User: An arginine sits in a loop beside the strands that form this site on 30S ribosomal protein S6e, from an unclassified Candidatus Micrarchaeota. How does a nanobody engage it?

Target: MKIVISHKEKSYQTEADSAQFSGKKIGDEIDGSLVKAEAAGYKLVITGGSDSSGFPMRRDVHGQAIKKIVIGKGTGMRKTVKGLRMAKRVHGNTVEIKIAQLNTKVVLEGEKKLDELFPKTEKKEEKDRNKDKKKK

Starting nanobody: QVQLVESGGGLVQAGGSLRLSCAASGIISDFFYSAWYRQDPGKQRALVARIYSSGDIYYDDSVKGRFTISRDNAKNTVHLQMNSLKPEDTAVYYCNAVDYEDFENYWGQGTQVTVSS

Backbone model:
Amino acid sequence: MKIVISHKEKSYQTEADSAQFSGKKIGDEIDGSLVKAEAAGYKLVITGGSDSSGFPMRRDVHGQAIKKIVIGKGTGMRKTVKGLRMAKRVHGNTVEIKIAQLNTKVVLEGEKKLDELFPKTEKKEEKDRNKDKKKK
Amino acid sequence: QVQLVESGGGLVQAGGSLRLSCAASGIISDFFYSAWYRQDPGKQRALVARIYSSGDIYYDDSVKGRFTISRDNAKNTVHLQMNSLKPEDTAVYYCNAVDYEDFENYWGQGTQVTVSS
Repeated sequence: MKIVISHKEKSYQTEADSAQFSGKKIGDEIDGSLVKAEAAGYKLVITGGSDSSGFPMRRDVHGQAIKKIVIGKGTGMRKTVKGLRMAKRVHGNTVEIKIAQLNTKVVLEGEKKLDELFPKTEKKEEKDRNKDKKKK
Repeated sequence: QVQLVESGGGLVQAGGSLRLSCAASGIISDFFYSAWYRQDPGKQRALVARIYSSGDIYYDDSVKGRFTISRDNAKNTVHLQMNSLKPEDTAVYYCNAVDYEDFENYWGQGTQVTVSS
């Protein structure tokens, strides 16, 4: 399961075992040690996520199930079709084994900086396949 | 920007009561939750009680039955009624609130609670 940690307009990503988060829901506080032992002392709030099928977690839908919710006007669809109501599939607010991504935000900082705990993957820009030499 | 201001702390004898208050000032937004934390010297802040916009409430086990968190929607204030106080309740208490829309996190400056034996 990918975990995204947002703090001060930055985001950090890591992997964690989804079993440790099963049963928690949007709005719950988790200790950073559930993500990484050296992150003990951080307090994170679950803000959302998505399941393995790409359905977003919805904070106002209780439980772990996928549900169809009806969305009225709120997309470009209302410009083309009068009276159209759209059903969208969402995941409930509770974490379970199918959750592929969990979004969190820092509520309380621990001792170590997030840059030290979750260093950005240094993907140096890999050279593309040398296509840029062909020019007229 | 939101500012949180705590009040109601002080010195009280064991068995006594205090009522902490937290008022939001500035541009008032809807909070997903408001909370009280406590901090002991040399330790990190620990959650004491939280009230969600849904009305759901959480209490730490050490304060269940003694403390009551409540929200006054008209005044946009959160209260912690602290009854049957023990010397172990001595700490700095912090108000915390998290914005409903973007989960922005706000803290007060803290209020001292001292319970003498």

Reply: The binder's Phe32 and Tyr100 rest against that arginine, Arg59. Its Arg50 and Glu104 form salt bridges with target Glu29 and Lys105, while CDR3 and framework residues cover target Val107 and Leu108. All structures and binding outcomes here are computed, not measured. Numbering runs sequentially along each chain rather than following an antibody scheme.

User: With this nanobody as the template, what does Val98Ile do?

Reply: Val98, in CDR3, has no steady contact with the target. Predicted binding is stronger with isoleucine, which just reaches target Val107. Its extra carbon probably helps close a gap beside that hydrophobic side chain. This mutant becomes the template.

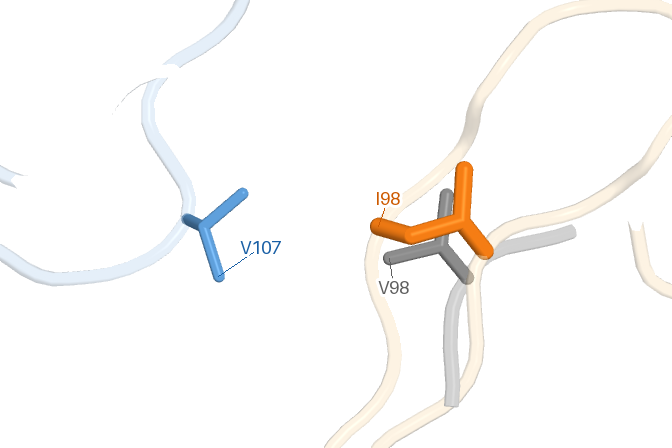
Val98Ile beside target Val107, with the old side chain gray, the new one orange and the target blue. Throughout, dashed lines are the polar contacts of just the one model drawn; the text counts only contacts that most of the models share.

User: What about Glu104Asp/Asn105Pro in CDR3?

Reply: Glu104 pairs with target Lys105, while Asn105 lies against target Val107 and hydrogen-bonds to its backbone. The double mutation is expected to enhance affinity and is carried forward. Asp104 keeps the salt bridge, Pro105 keeps the packing without the hydrogen bond, and binder Ile98 settles against Val107. Binder Tyr33 loses its packing on target Val45, and Tyr52 its bond to target Gly27. A stiffer, closer-fitting loop may outweigh those losses, though neither mutation can be credited alone.

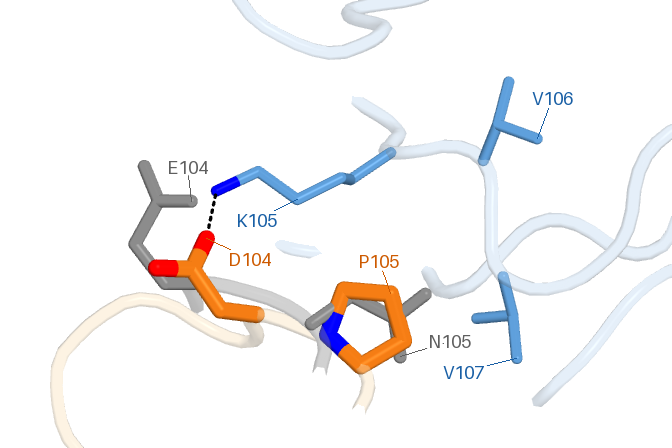
Glu104Asp/Asn105Pro with target Lys105, Val106 and Val107.

User: How does Arg50Asn/Tyr52Asn fare?

Reply: In CDR2, Arg50 lies against target Glu29 in a salt bridge, and Tyr52 grazes target Gly27 and Asp28. Predicted binding is far weaker, so the template stays. The mutant cannot be placed reliably on the target. Losing the charge pair is a plausible cause, but the aromatic ring disappears with it.

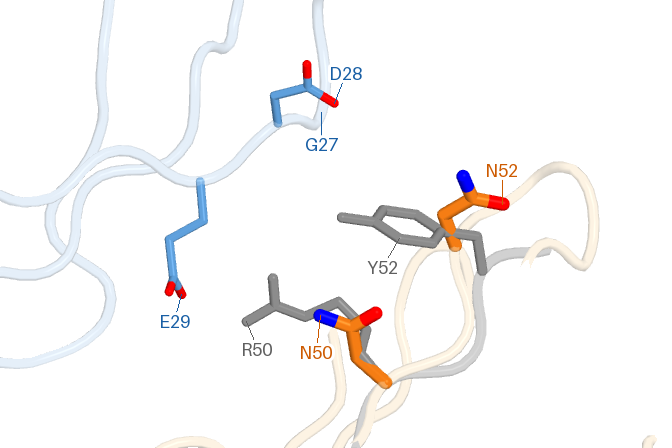
Arg50Asn/Tyr52Asn laid onto the template's pose, near target Gly27, Asp28 and Glu29.

User: And Tyr100Ser?

Reply: This CDR3 tyrosine leans on target Arg59 and hydrogen-bonds to it through its own backbone. Predicted binding is essentially unchanged. Serine keeps the backbone bond, and binder Phe103 gains contact with target Ile46, suggesting that the tyrosine ring is dispensable. The template retains Tyr100.

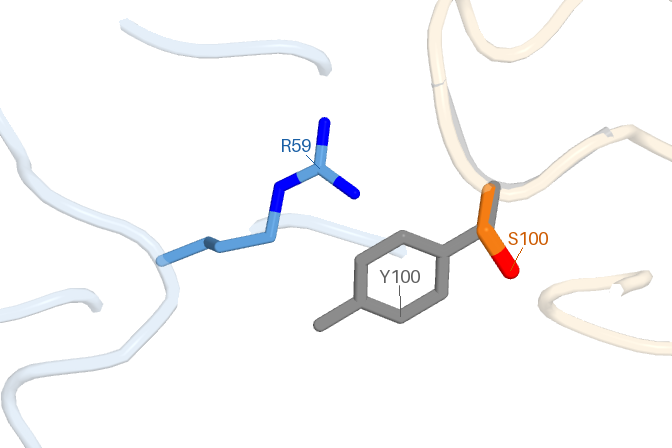
Tyr100Ser beside target Arg59.

User: What happens with Tyr33Pro?

Reply: Tyr33, in CDR1, lightly brushes target Gly27, Glu29, Val45 and Val107. Proline is computed to be highly unfavorable and is not kept. No dependable pose emerges. Proline removes a backbone hydrogen-bond donor and restricts the chain, so it may distort the segment carrying binder Phe32.

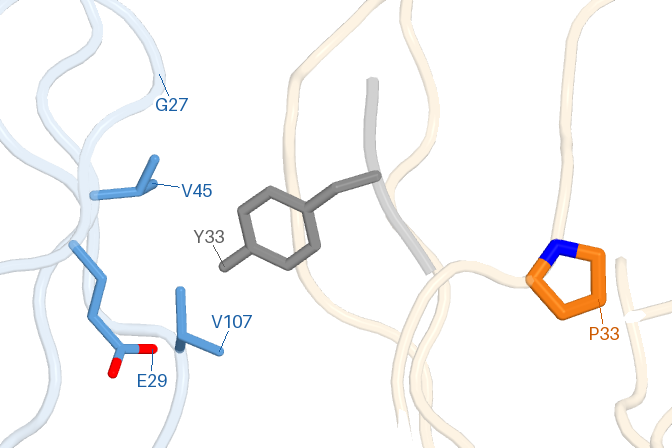
Tyr33Pro superimposed on the template's pose, with target Gly27, Glu29, Val45 and Val107.

User: What does Tyr58Lys do?

Reply: Tyr58, in CDR2, makes no lasting target contact. The mutation is computed to be favorable and joins the template. Lysine makes no lasting contact either, but binder Tyr52 now packs against target Gly27 and bonds to its backbone, while binder Gln44 bonds to the backbone of target Glu109. The effect seems indirect, and the contacts do not reveal its route.

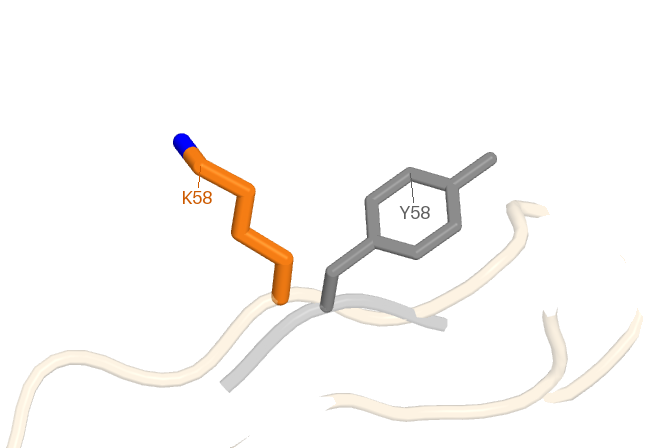
Tyr58Lys, with no target residue close enough to be drawn.

User: How about Tyr33Val?

Reply: In this template, Tyr33 skims target Gly27, Val45 and Val107. Valine is expected to reduce affinity, so tyrosine stays. Val33 packs against Gly27 and the binder shifts. Its Tyr52 trades the Gly27 bond for contacts with target Lys25 and Asp28, its Arg45 bonds to target Lys43, and its Gln44 leaves target Leu108 and Glu109. Together with the proline result, this suggests that Tyr33 helps position the binder despite its light contacts.

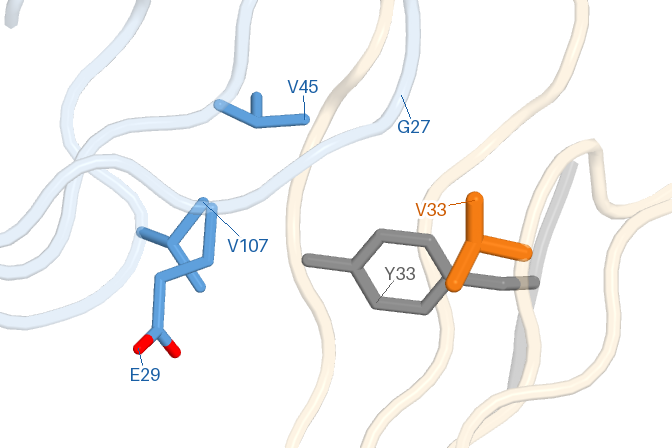
Tyr33Val with target Gly27, Glu29, Val45 and Val107.

User: What is predicted for Phe103Arg/Asp104Asn?

Reply: In CDR3, Phe103 nestles among target Ile26, Val45, Thr47 and Arg59, and Asp104 pairs with target Lys105. Predicted binding is much weaker, with no trustworthy pose, and both mutations are dropped. They put a positive charge in a largely nonpolar patch beside Arg59 and remove the countercharge for Lys105. Either or both could be responsible.

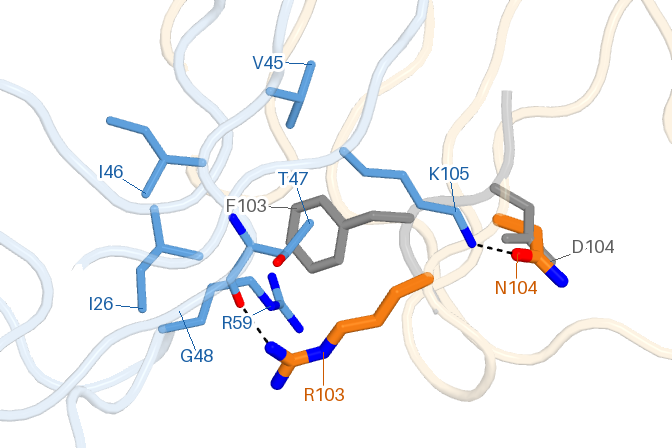
Phe103Arg/Asp104Asn among target Ile26, Val45, Thr47, Arg59 and Lys105.

User: And Glu101Phe, in the same loop?

Reply: Glu101 only grazes target Arg59. The mutation is computed to be neutral and is not adopted. Phe101 forms a backbone hydrogen bond to Arg59 while binder Phe32 loses its contact with that arginine, so gain and loss may cancel.

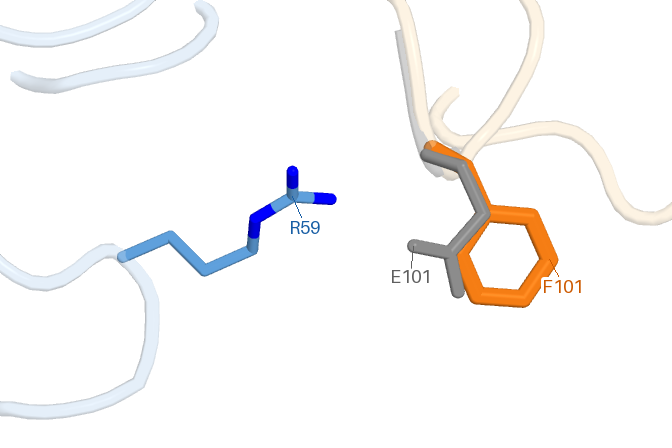
Glu101Phe beside target Arg59.

User: What about Asn96Arg?

Reply: Asn96, at the base of CDR3, makes faint contact with target Val107. Arginine is expected to reduce affinity sharply, leaving the template as it is. The mutant has no reliable placement, perhaps because a long, charged side chain fits poorly beside this hydrophobic stretch.

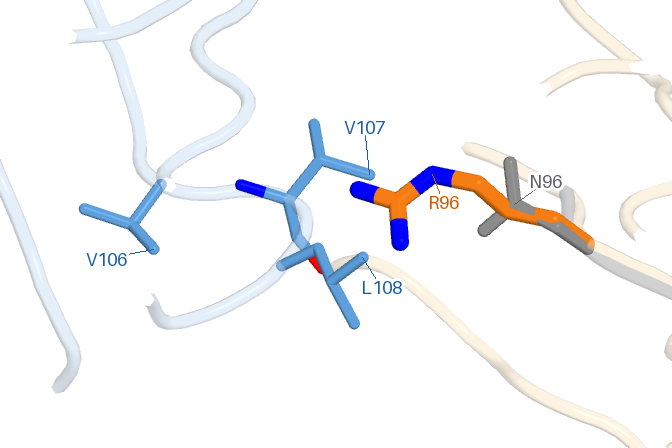
Asn96Arg laid onto the template's pose, near target Val106, Val107 and Leu108.

User: And Asn96Ile?

Reply: This replaces the same light contact with target Val107. Predicted binding is again far weaker, and Asn96 stays. The pose is uncertain here too. Since a hydrophobic residue also fails, charge alone cannot explain both results. Asparagine's compact, polar side chain may suit the space or support the loop's shape.

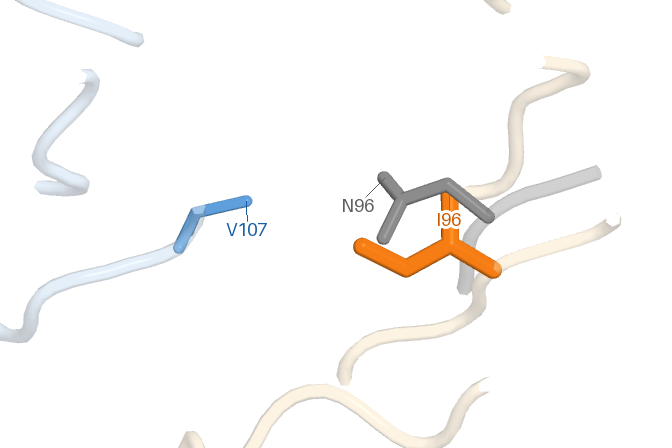
Asn96Ile beside target Val107.

User: How does Glu101Asp compare with the template?

Reply: Glu101 sits at the fringe of target Arg59. Shortening it is expected to leave affinity about the same. Aspartate touches Arg59 just as lightly and is not carried forward. With phenylalanine also tolerated, this side chain appears to matter little.

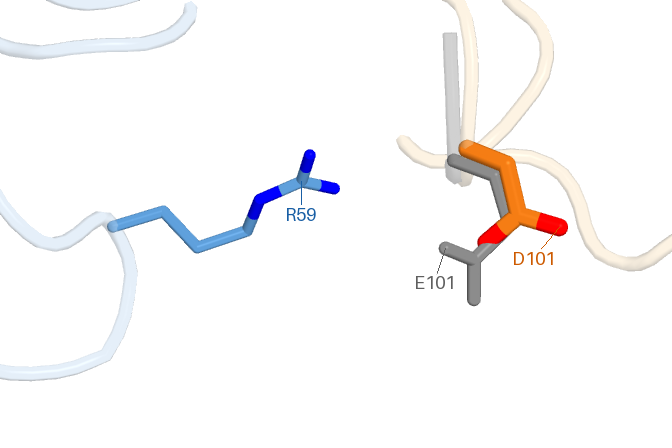
Glu101Asp beside target Arg59.

User: What does Phe32Val do?

Reply: Phe32, in CDR1, spans target Ile26, Gly27 and Arg59. Valine is computed to be strongly unfavorable and is set aside. It reaches only Gly27, while binder Tyr52 loses its hold on that glycine and binder Trp107 its packing on target Val107. The large ring probably anchors the binder in a way that supports these other contacts.

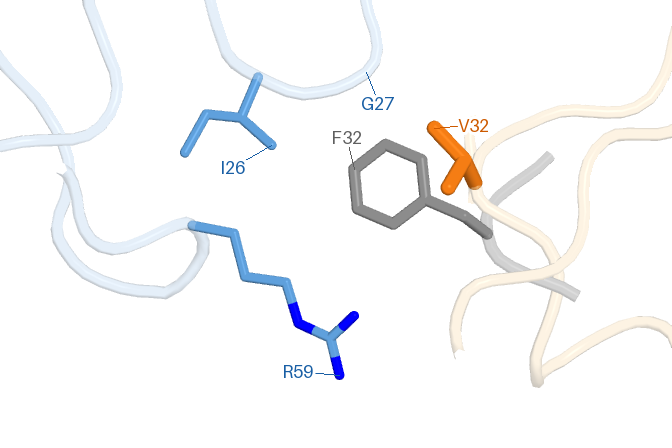
Phe32Val with target Ile26, Gly27 and Arg59.

User: What happens with Tyr100Leu?

Reply: Tyr100 offers target Arg59 both packing and a backbone hydrogen bond. With leucine, predicted binding is weaker, so the template is unchanged. Both local contacts survive, but binder Phe32 loses Arg59, and binder Gln44 loses target Leu108 and Glu109. Since serine is tolerated, leucine's branched bulk is a likelier cause than the missing ring.

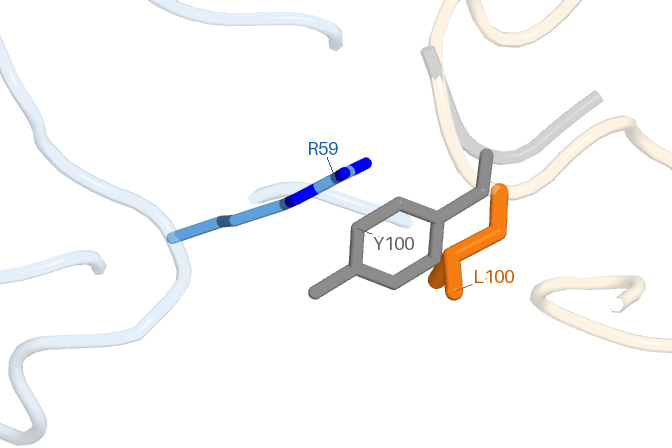
Tyr100Leu beside target Arg59.

User: And Tyr100Pro?

Reply: The same two contacts with target Arg59 are involved. Proline is expected to reduce affinity and is not kept. The backbone bond remains, but binder Phe103 loses target Ile26, and Gln44 again parts from target Leu108 and Glu109. Proline may bend CDR3 in a way that serine does not.

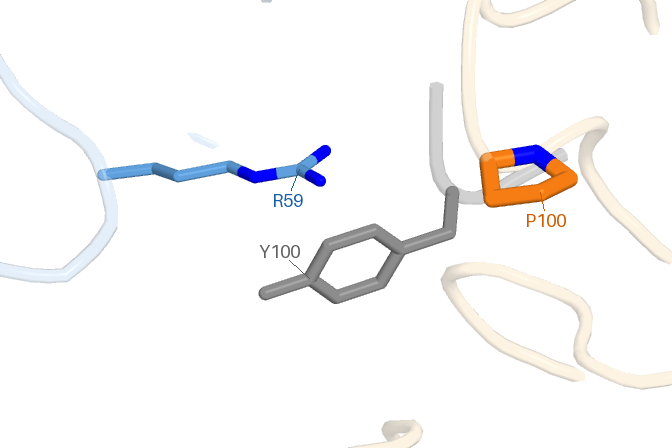
Tyr100Pro beside target Arg59.

User: Which design is best overall, and what does this target want from a binder?

Reply: The best carries Tyr58Lys/Val98Ile/Glu104Asp/Asn105Pro. Its predicted binding is much stronger than the starting nanobody's, and its interface is modeled with moderate confidence.

Final nanobody: QVQLVESGGGLVQAGGSLRLSCAASGIISDFFYSAWYRQDPGKQRALVARIYSSGDIKYDDSVKGRFTISRDNAKNTVHLQMNSLKPEDTAVYYCNAIDYEDFDPYWGQGTQVTVSS

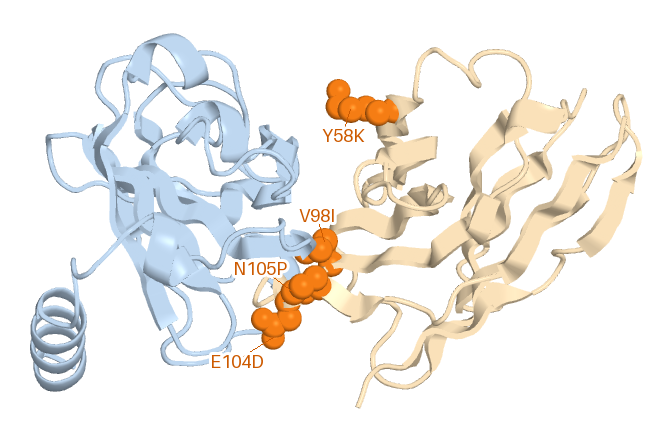
The final complex, with the target pale blue, the binder pale orange and the side chains that differ from the start as orange spheres.

The predictions favor large aromatic rings at binder positions 32 and 103, against target Ile26 and Arg59. They also favor nonpolar cover for target Val107, supplied by Ile98, Pro105 and Trp107. Matching charges flank these patches, with binder Arg50 facing target Glu29 and Asp104 facing target Lys105, although each charge is removed only alongside another mutation. Binder Gln44, Tyr52 and Trp107 add hydrogen bonds to the target's backbone, and Lys58 appears to help indirectly.

Binder position 101 tolerates both acidic and aromatic side chains, while position 100 accepts tyrosine or serine better than leucine or proline. The predictions argue against shrinking Phe32, stripping the Arg50/Tyr52 or Phe103/Asp104 pairs, and treating Tyr33 or Asn96 as free to change merely because their target contacts are slight.